# Nanobody mutations against a Stentor coeruleus CHCH domain protein

The surface this nanobody covers is a mostly helical face of a CHCH domain-containing protein from Stentor coeruleus, where leucine and methionine side chains lie among charged ones. The structures and every change in binding described here are computed predictions, with no measurement to confirm them.

Target: MAHRGFSGSSAPMSYKQCLLSKEMHFECLDEMKSENNYLCPDTWEAYKRWCPEDVRSRLHYMRKKDHYNRSIWSNNTNLG

Starting nanobody: QVQLVESGGGLVRTGGSLRLSCAASGSTLRKYIVKWYRQAPGLQREWIATILTEDIAAYASSVEGRFTGSRENEETVYLYLNNLEPEDTAVYYCEVSRYSGSPSYWGQGTQVTVSS

Here is the predicted structure of the unmutated complex.
Amino acid sequence: MAHRGFSGSSAPMSYKQCLLSKEMHFECLDEMKSENNYLCPDTWEAYKRWCPEDVRSRLHYMRKKDHYNRSIWSNNTNLG
Amino acid sequence: QVQLVESGGGLVRTGGSLRLSCAASGSTLRKYIVKWYRQAPGLQREWIATILTEDIAAYASSVEGRFTGSRENEETVYLYLNNLEPEDTAVYYCEVSRYSGSPSYWGQGTQVTVSS
């Protein structure tokens, strides 16, 4: 199936594309060690296209929770 | 450093098809974004496709429905050109980058010529 460009027309949400684009975008943010979406513009645009705003809000909430958990684990010498 | 080779260009009649490839020399393109551009004589280079995964790609309106990107292995990204028109005549380039867009690498291009 051909995809439309990243411009403003709505594409049908696909659960698979939303999750894949989220994974790529979060991987880019992790690599850049930053929460600034604009450091990862290509994955940001795909993520916005495939994941609606309400879904993205939930995913960013879960990302913050996950970072808190990782911070706890990385500060605990018993994990290493 | 990623070294890229575009290939698959050639001469084809209107309505014909070609498969372009963008291959990394001795490297994987996993976790890289592949973008395709083309440049016709006397015109500015035109973005035509961005391939994140085989399931996530974007196309310029001029090629949507006719061109399809594919990642069939970890070393090569393909761009299938179908139903070609004379206006598709150009040198086709791939650009490869990390998800952040930097650094990026370009191939030297492959010529596509579509005759009437």

Residues are numbered sequentially along each chain, without an antibody numbering scheme. Mutations are always in the binder, and each variant is built on and compared with the working design, the best so far.

## Ile56 to Asn, Arg98 to Glu

Ile56 in CDR2 rests against target Gln17, Leu20 and Ser21, and Arg98 in CDR3 forms a salt bridge with target Glu31. In the prediction, this pair of mutations probably impairs binding. The variant cannot be placed reliably. Asparagine offers less nonpolar surface, and glutamate would face a like charge, so either could be responsible.

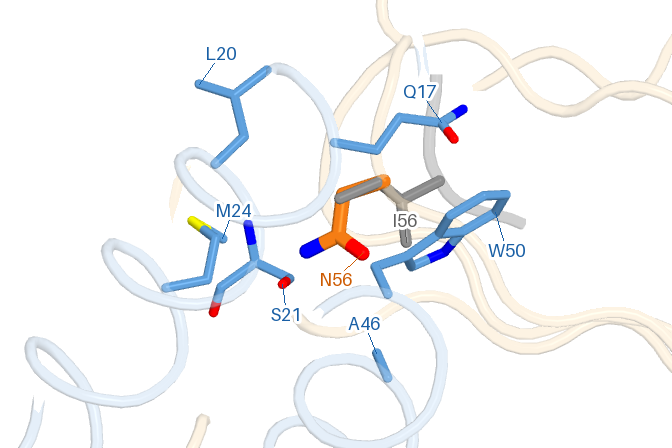
Ile56 to Asn near target Gln17, Leu20 and Ser21, with the old side chain gray, the new one orange and the target blue. Here and below, any dashes link polar atoms that lie close in one sampled model; a bond that most other predictions lack is treated as absent in the text.

## Thr50 to Glu, Asp55 to Gly, Arg98 to Tyr

In CDR2, Thr50 grazes target Phe6, while Asp55 makes a salt bridge with target Lys16 and a backbone hydrogen bond to Gln17. Arg98 pairs with target Glu31. In this variant, the binder's predicted hold is weaker. No clear binding mode emerges, perhaps because neither glycine nor tyrosine can keep a salt bridge.

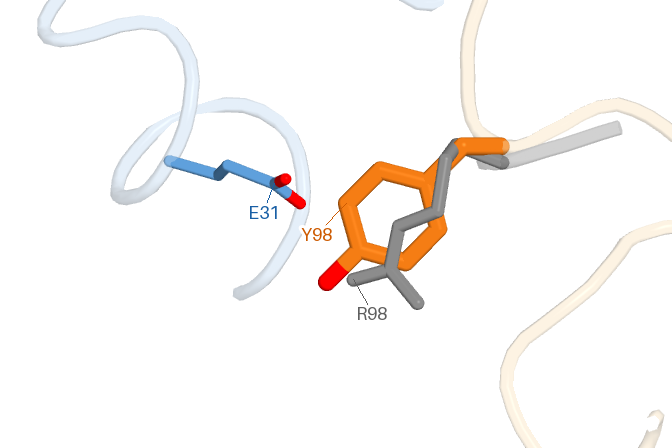
Arg98 to Tyr beside target Glu31, laid onto the working design's pose.

## Lys31 to Trp, Ile56 to Met

Lys31 in CDR1 lies against target Glu27 and forms a salt bridge with it; Ile56 covers target Gln17, Leu20 and Ser21. This variant is predicted to leave the binder less able to bind. Its placement is uncertain. Tryptophan gives up the charge pair, and flexible methionine may fit less snugly than branched isoleucine.

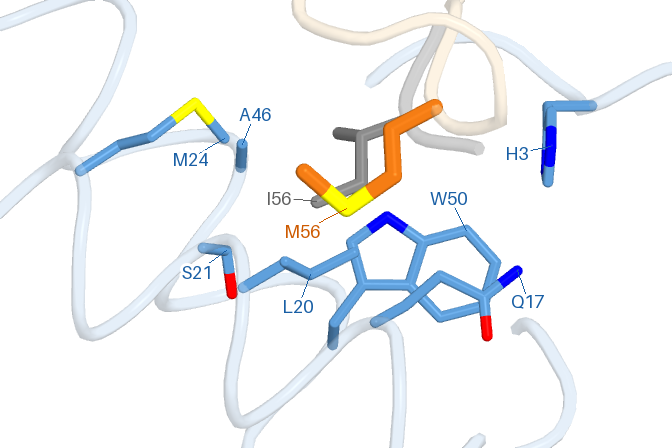
Ile56 to Met near target Gln17, Leu20 and Ser21, laid onto the working design's pose.

## Leu52 to Val, Thr53 to Tyr, Ser100 to Gly

Leu52 and Thr53 in CDR2 both touch target Met24, and Ser100 in CDR3 touches target Met32. With these mutations, modelled affinity will probably decrease. The complex is poorly defined. Valine has less reach and glycine no side chain, which could loosen contact with both methionines.

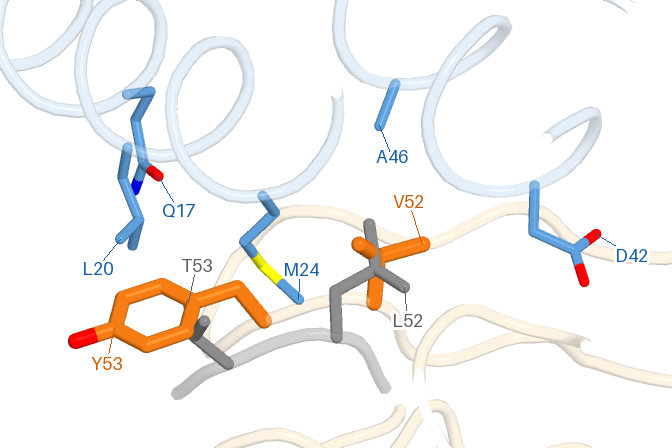
Leu52 to Val and Thr53 to Tyr near target Leu20, Met24 and Asp42.

## Ile33 to Val, Lys35 to Asp, Ala57 to Leu

In CDR1, Ile33 leans on target Asp42 and Lys35 forms a salt bridge with it. Ala57 in CDR2 has no stable contact. These mutations are expected to lower affinity. No dependable pose results, and repulsion between the new aspartate and target Asp42 is a plausible cause.

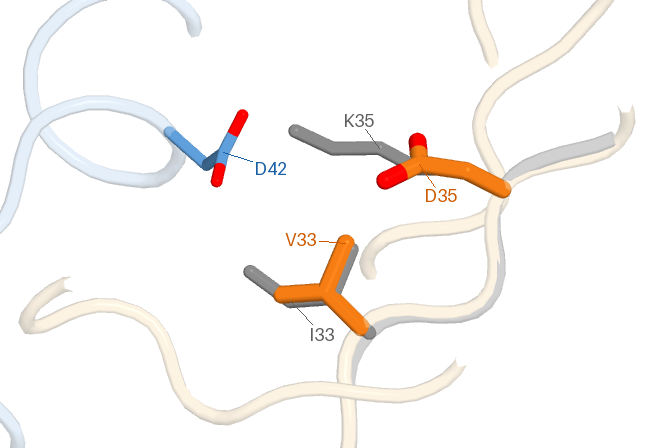
Lys35 to Asp and Ile33 to Val at target Asp42, laid onto the working design's pose.

## Lys35 to Asn, Tyr59 to Trp, Tyr99 to Val

Lys35 pairs with target Asp42, Tyr59 brushes target His3 and Gly5, and Tyr99 in CDR3 spans target Met24, Glu27, Cys28 and Thr43. The combination probably impairs binding in the model. The binder finds no convincing position. Neutral asparagine cannot keep the Asp42 salt bridge, and valine may be too short at 99.

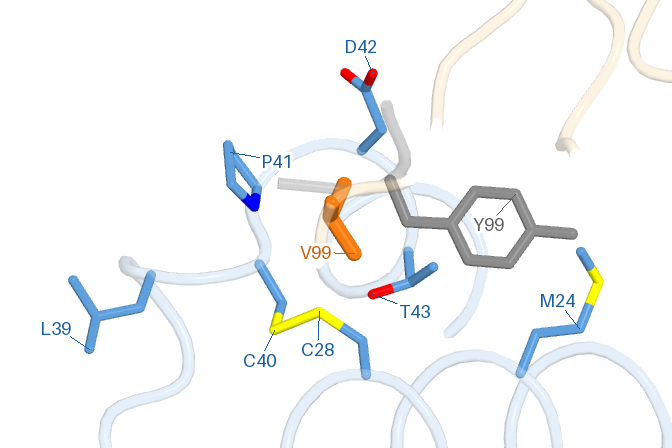
Tyr99 to Val among target Met24, Cys28, Asp42 and Thr43.

## Ile56 to His, Tyr59 to Pro, Tyr99 to Arg

Ile56 sits by target Leu20, Tyr59 skims the target's N-terminus, and Tyr99 covers the patch around target Cys28. Here the binder's computed hold is weaker. The docking is unresolved. Polar replacements may suit these partly nonpolar patches poorly, and proline could distort the backbone beside CDR2.

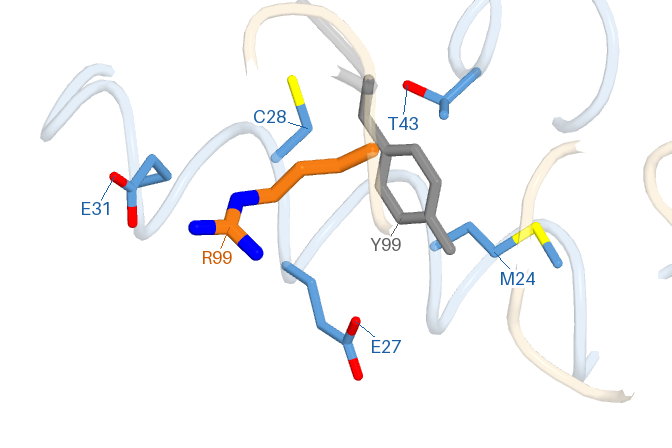
Tyr99 to Arg near target Met24, Glu27, Cys28 and Glu31.

## Asp55 to Gly, Ala57 to Leu, Ser104 to Gly

Asp55 engages target Lys16 and Gln17, whereas Ala57 and CDR3's Ser104 have no lasting contact. The variant is predicted to be less able to bind. It has no trustworthy pose. The missing Lys16 salt bridge may matter, as may the flexibility that glycines add to the loops.

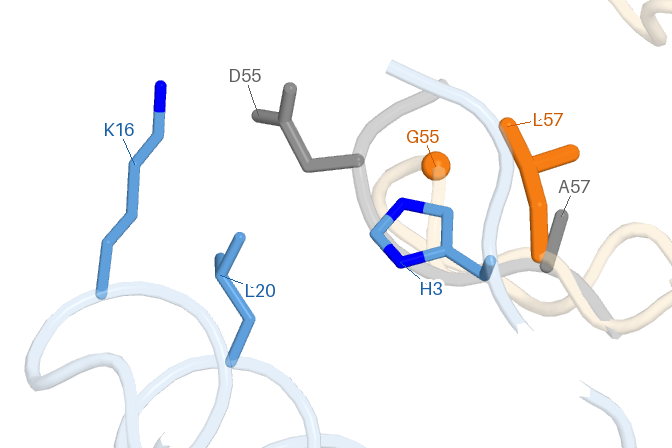
Asp55 to Gly and Ala57 to Leu near target His3, Lys16 and Leu20, laid onto the working design's pose.

## Ile33 to His, Thr50 to Arg, Asp55 to Thr

Ile33 contacts target Asp42, Thr50 grazes target Phe6, and Asp55 pairs with target Lys16. With these mutations, predicted affinity will probably fall. The model settles on no arrangement. Threonine lacks the charge for Lys16, while the larger histidine and arginine could crowd the interface.

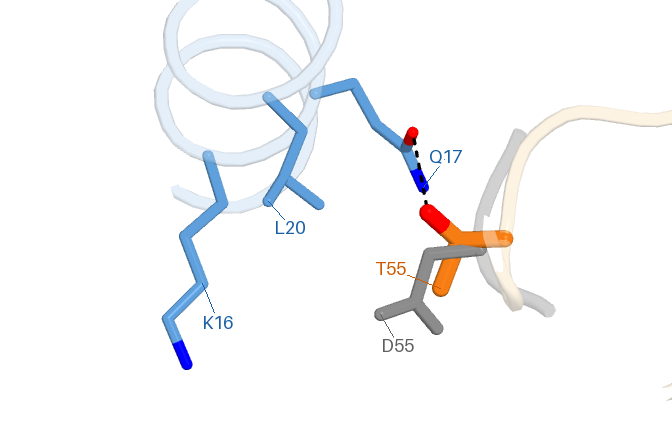
Asp55 to Thr beside target Lys16, Gln17 and Leu20.

## Ala58 to Leu, Tyr99 to Ile, Ser100 to Ala

Ala58 in CDR2 touches target Gly5 and Phe6. Tyr99 spans target Met24, Glu27, Cys28 and Thr43, and Ser100 meets target Met32. These mutations are expected to raise affinity, and the variant becomes the working design.

The pose shifts. Leu58 now lies against target Glu45, Ala46 and Arg49, Ile99 against target Met24 and Cys28, and Ala100 against target Glu31 and Met32. Binder Glu64 gains a salt bridge with target Arg49, while Lys31 lets go of target Glu27 and Ile56 of target Ser21. Leucine plausibly gains from covering the helix at Ala46 and the nonpolar stems of its charged neighbours, though no single mutation can take the credit.

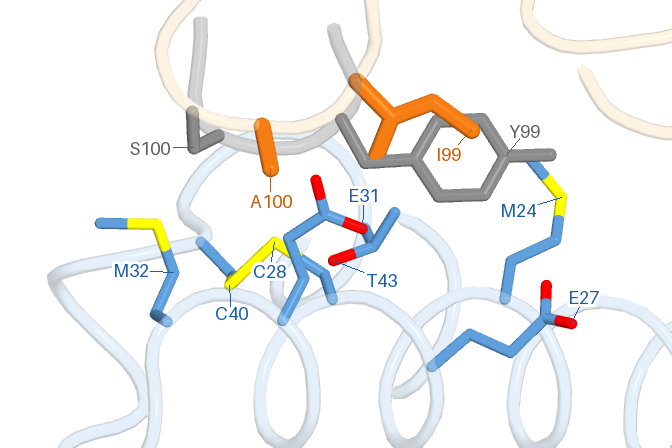
Tyr99 to Ile and Ser100 to Ala near target Met24, Cys28, Glu31 and Met32.

## Arg30 to Ser, Thr53 to Phe, Ser97 to Ala

Thr53 touches target Met24; Arg30 in CDR1 and Ser97 in CDR3 make no steady contact. In the prediction, the set probably improves binding, and it is carried forward as the working design.

Phe53 stays on Met24, and the other new residues remain out of steady contact. Leu52 gains target Thr43 and Glu54 gains target Leu20 and Met24, while Asp55 loses its backbone hydrogen bond to target Gln17. Aromatic rings often pair well with methionine, so Phe53 is a plausible contributor, although indirect effects of the others remain possible.

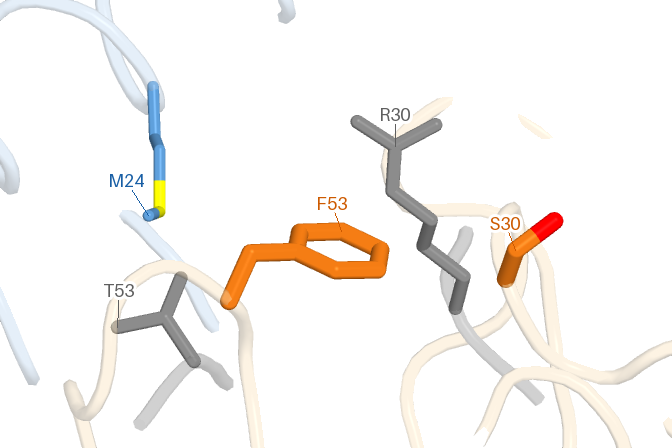
Thr53 to Phe and Arg30 to Ser, with target Met24.

## Phe53 to Ser, Glu54 to Gln, Asp55 to Gly

Phe53 rests on target Met24, Glu54 on target Leu20 and Met24, and Asp55 now only brushes target Gln17. In this variant, the binder's predicted hold is far weaker. No reliable complex forms in the model. Serine would uncover Met24, and glycine may loosen the same loop.

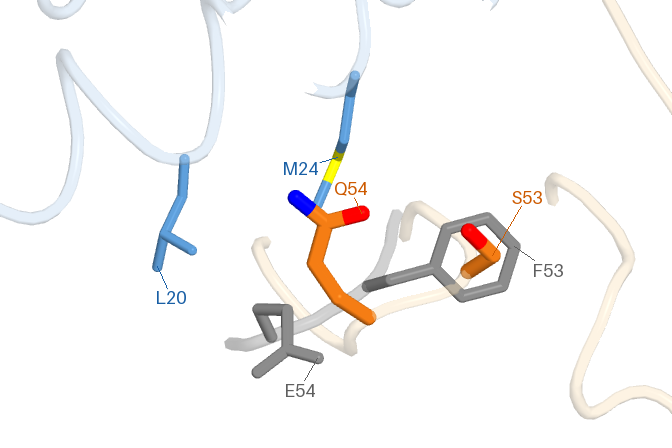
Glu54 to Gln and Phe53 to Ser near target Leu20 and Met24, laid onto the working design's pose.

## Ala57 to Ile, Ala100 to Ser

Ala57 grazes target Trp50, and Ala100 contacts target Cys28, Glu31 and Met32. The variant is predicted to leave the binder about as able to bind, so the working design stays. Ile57 makes no stable contact, Ser100 keeps only Met32, and Leu52 slips off target Met24 and Thr43. The contacts do not explain why these losses cost so little.

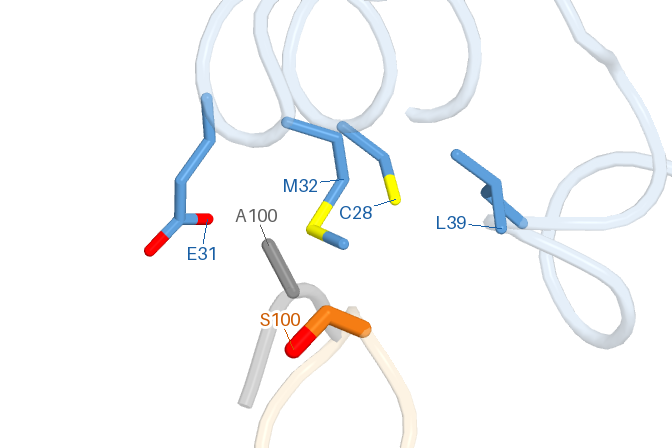
Ala100 to Ser near target Cys28, Glu31 and Met32.

## Ile33 to Lys, Glu54 to Leu, Ile99 to Phe

Ile33 touches target Asp42, Glu54 target Leu20 and Met24, and Ile99 target Cys28 and Thr43. With these mutations, computed affinity will probably drop sharply. The binder cannot be placed with confidence. Lysine might seem suited to Asp42, but it would sit beside the binder's positive Lys35, and phenylalanine may be too bulky at 99 in the shifted pose.

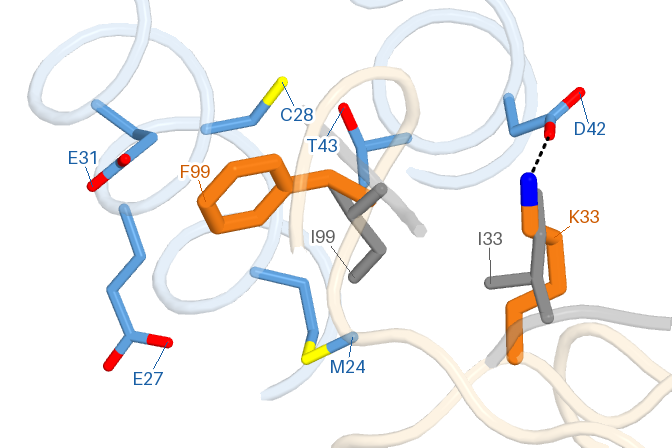
Ile99 to Phe and Ile33 to Lys near target Cys28, Asp42 and Thr43.

## Ile33 to Arg, Leu52 to Asp, Ile56 to Gly

Ile33 meets target Asp42, Leu52 target Met24 and Thr43, and Ile56 target Gln17, Leu20 and Met24. These mutations are expected to lower affinity. The binder adopts a different pose: Arg33 forms a salt bridge with target Glu23 and touches Met24, Asp52 lies against target Leu20, and Gly56 only skims it. The new charge pair apparently cannot repay the lost nonpolar contact.

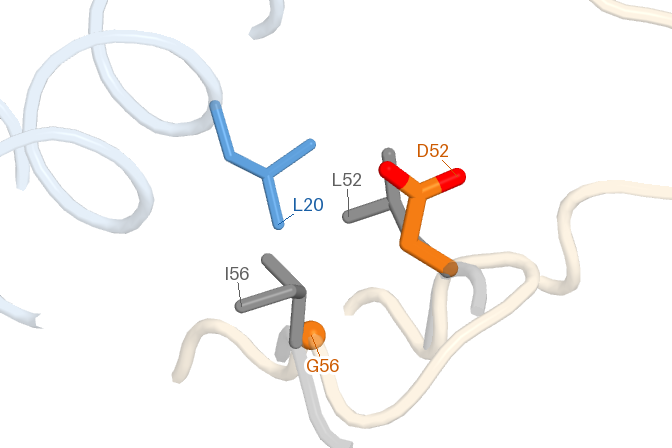
Ile56 to Gly and Leu52 to Asp at target Leu20, with the old binder laid onto the new pose.

## Leu52 to Val, Leu58 to Ala

Leu52 bridges target Met24 and Thr43, and Leu58 covers target Glu45, Ala46 and Arg49. In the model, this pair probably impairs binding severely. No credible pose remains. Both side chains get shorter, which likely leaves gaps against the target's helices.

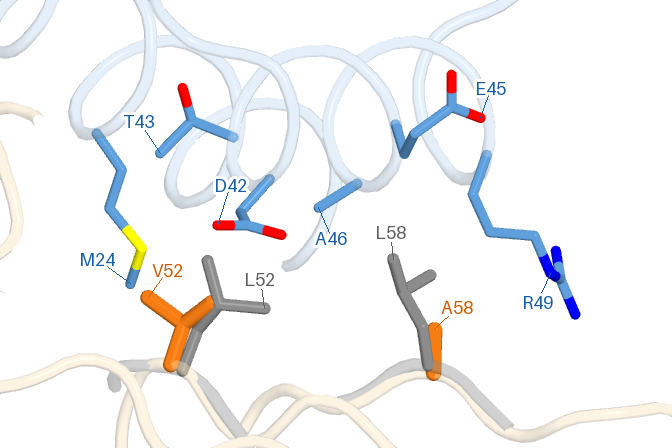
Leu52 to Val and Leu58 to Ala near target Met24, Thr43, Ala46 and Arg49, laid onto the working design's pose.

## Thr50 to Asn, Phe53 to Trp

Thr50 lightly touches target Asp42, and Phe53 lies on target Met24. In this variant, the binder's modelled hold is weaker. Asn50 and Trp53 keep the same partners, so the contacts offer no explanation. The larger ring may fit less well, but asparagine could equally be the cause.

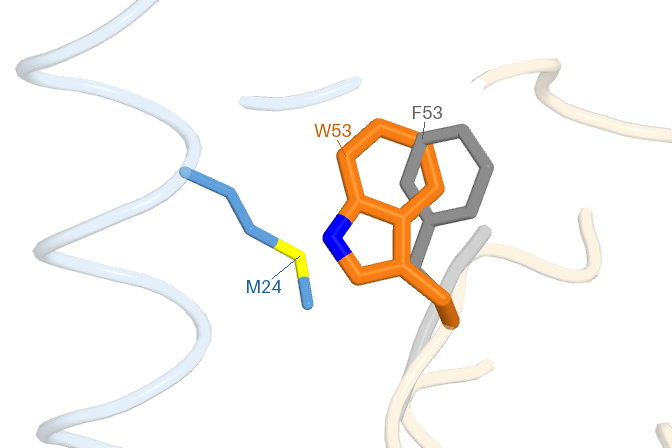
Phe53 to Trp at target Met24.

## Leu52 to Ile, Ala57 to Gly

Leu52 contacts target Met24 and Thr43, while Ala57 grazes target Trp50. The variant is predicted to leave the binder much less able to bind. Its position is undetermined. Isoleucine matches leucine in size but branches nearer the backbone, like valine, so shape may matter at 52; glycine could also unsettle CDR2.

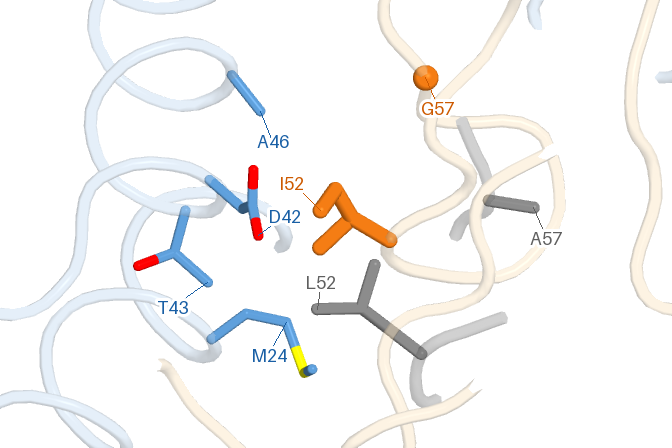
Leu52 to Ile and Ala57 to Gly near target Met24, Thr43 and Ala46.

## Glu54 to Lys, Ser102 to Gly

Glu54 lies against target Leu20 and Met24, and Ser102 in CDR3 has no stable contact. With these mutations, predicted affinity will probably increase, and the variant becomes the working design. Lys54 keeps only Leu20, and Gly102 makes no steady contact. A positive charge may suit the neighbourhood of target Glu23, but no salt bridge appears, and an effect of glycine on CDR3 cannot be excluded.

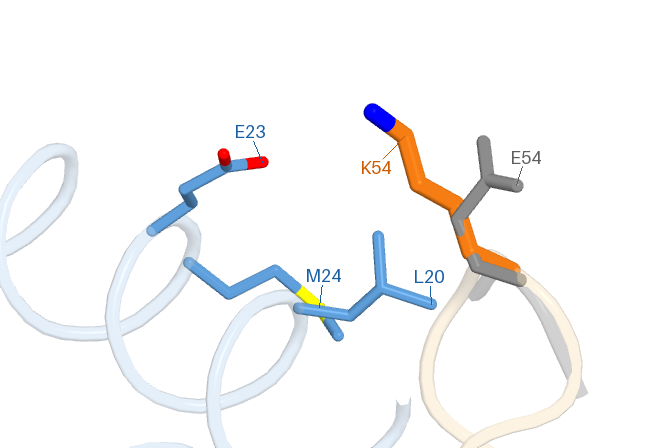
Glu54 to Lys near target Leu20, Glu23 and Met24.

## The resulting design

The best design overall is that last variant: QVQLVESGGGLVRTGGSLRLSCAASGSTLSKYIVKWYRQAPGLQREWIATILFKDIALYASSVEGRFTGSRENEETVYLYLNNLEPEDTAVYYCEVARIAGGPSYWGQGTQVTVSS

It carries Arg30 to Ser, Thr53 to Phe, Glu54 to Lys, Ala58 to Leu, Ser97 to Ala, Tyr99 to Ile, Ser100 to Ala and Ser102 to Gly. It is predicted to bind far better than the start, with moderate confidence in the modelled interface.

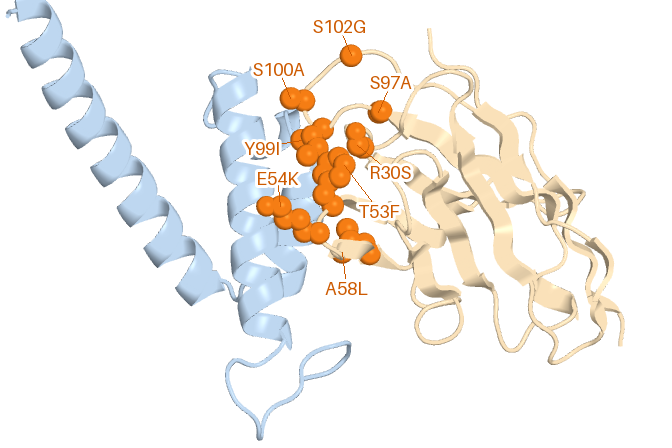
The whole final complex, with the target pale blue, the binder pale orange and side chains that differ from the start as orange spheres.

## What the target wants

The predictions favor close nonpolar cover of the target's helices, although every variant combines mutations and so each positional preference is an inference. CDR2 supplies most of that cover: Leu52 reaches target Met24, Thr43 and Ala46, Phe53 lies on Met24, Ile56 covers Gln17, Leu20 and Met24, and Leu58 meets Glu45, Ala46 and Arg49. Lys54 adds a long, positive side chain over target Leu20.

In CDR3, they favor a branched aliphatic residue of isoleucine's size at 99, facing target Cys28 and Thr43, and alanine or serine at 100, beside target Met32. In CDR1, they favor Ile33 against target Asp42 and a positive Lys35 to form the salt bridge with it.

The predictions argue against shortening or rebranching Leu52, shrinking Phe53 or Leu58, replacing Ile33 or Ile56, and removing the charge of Lys35. Extra bulk is no safe choice either, since the variants with tryptophan at 53 or phenylalanine at 99 are both predicted to bind less well.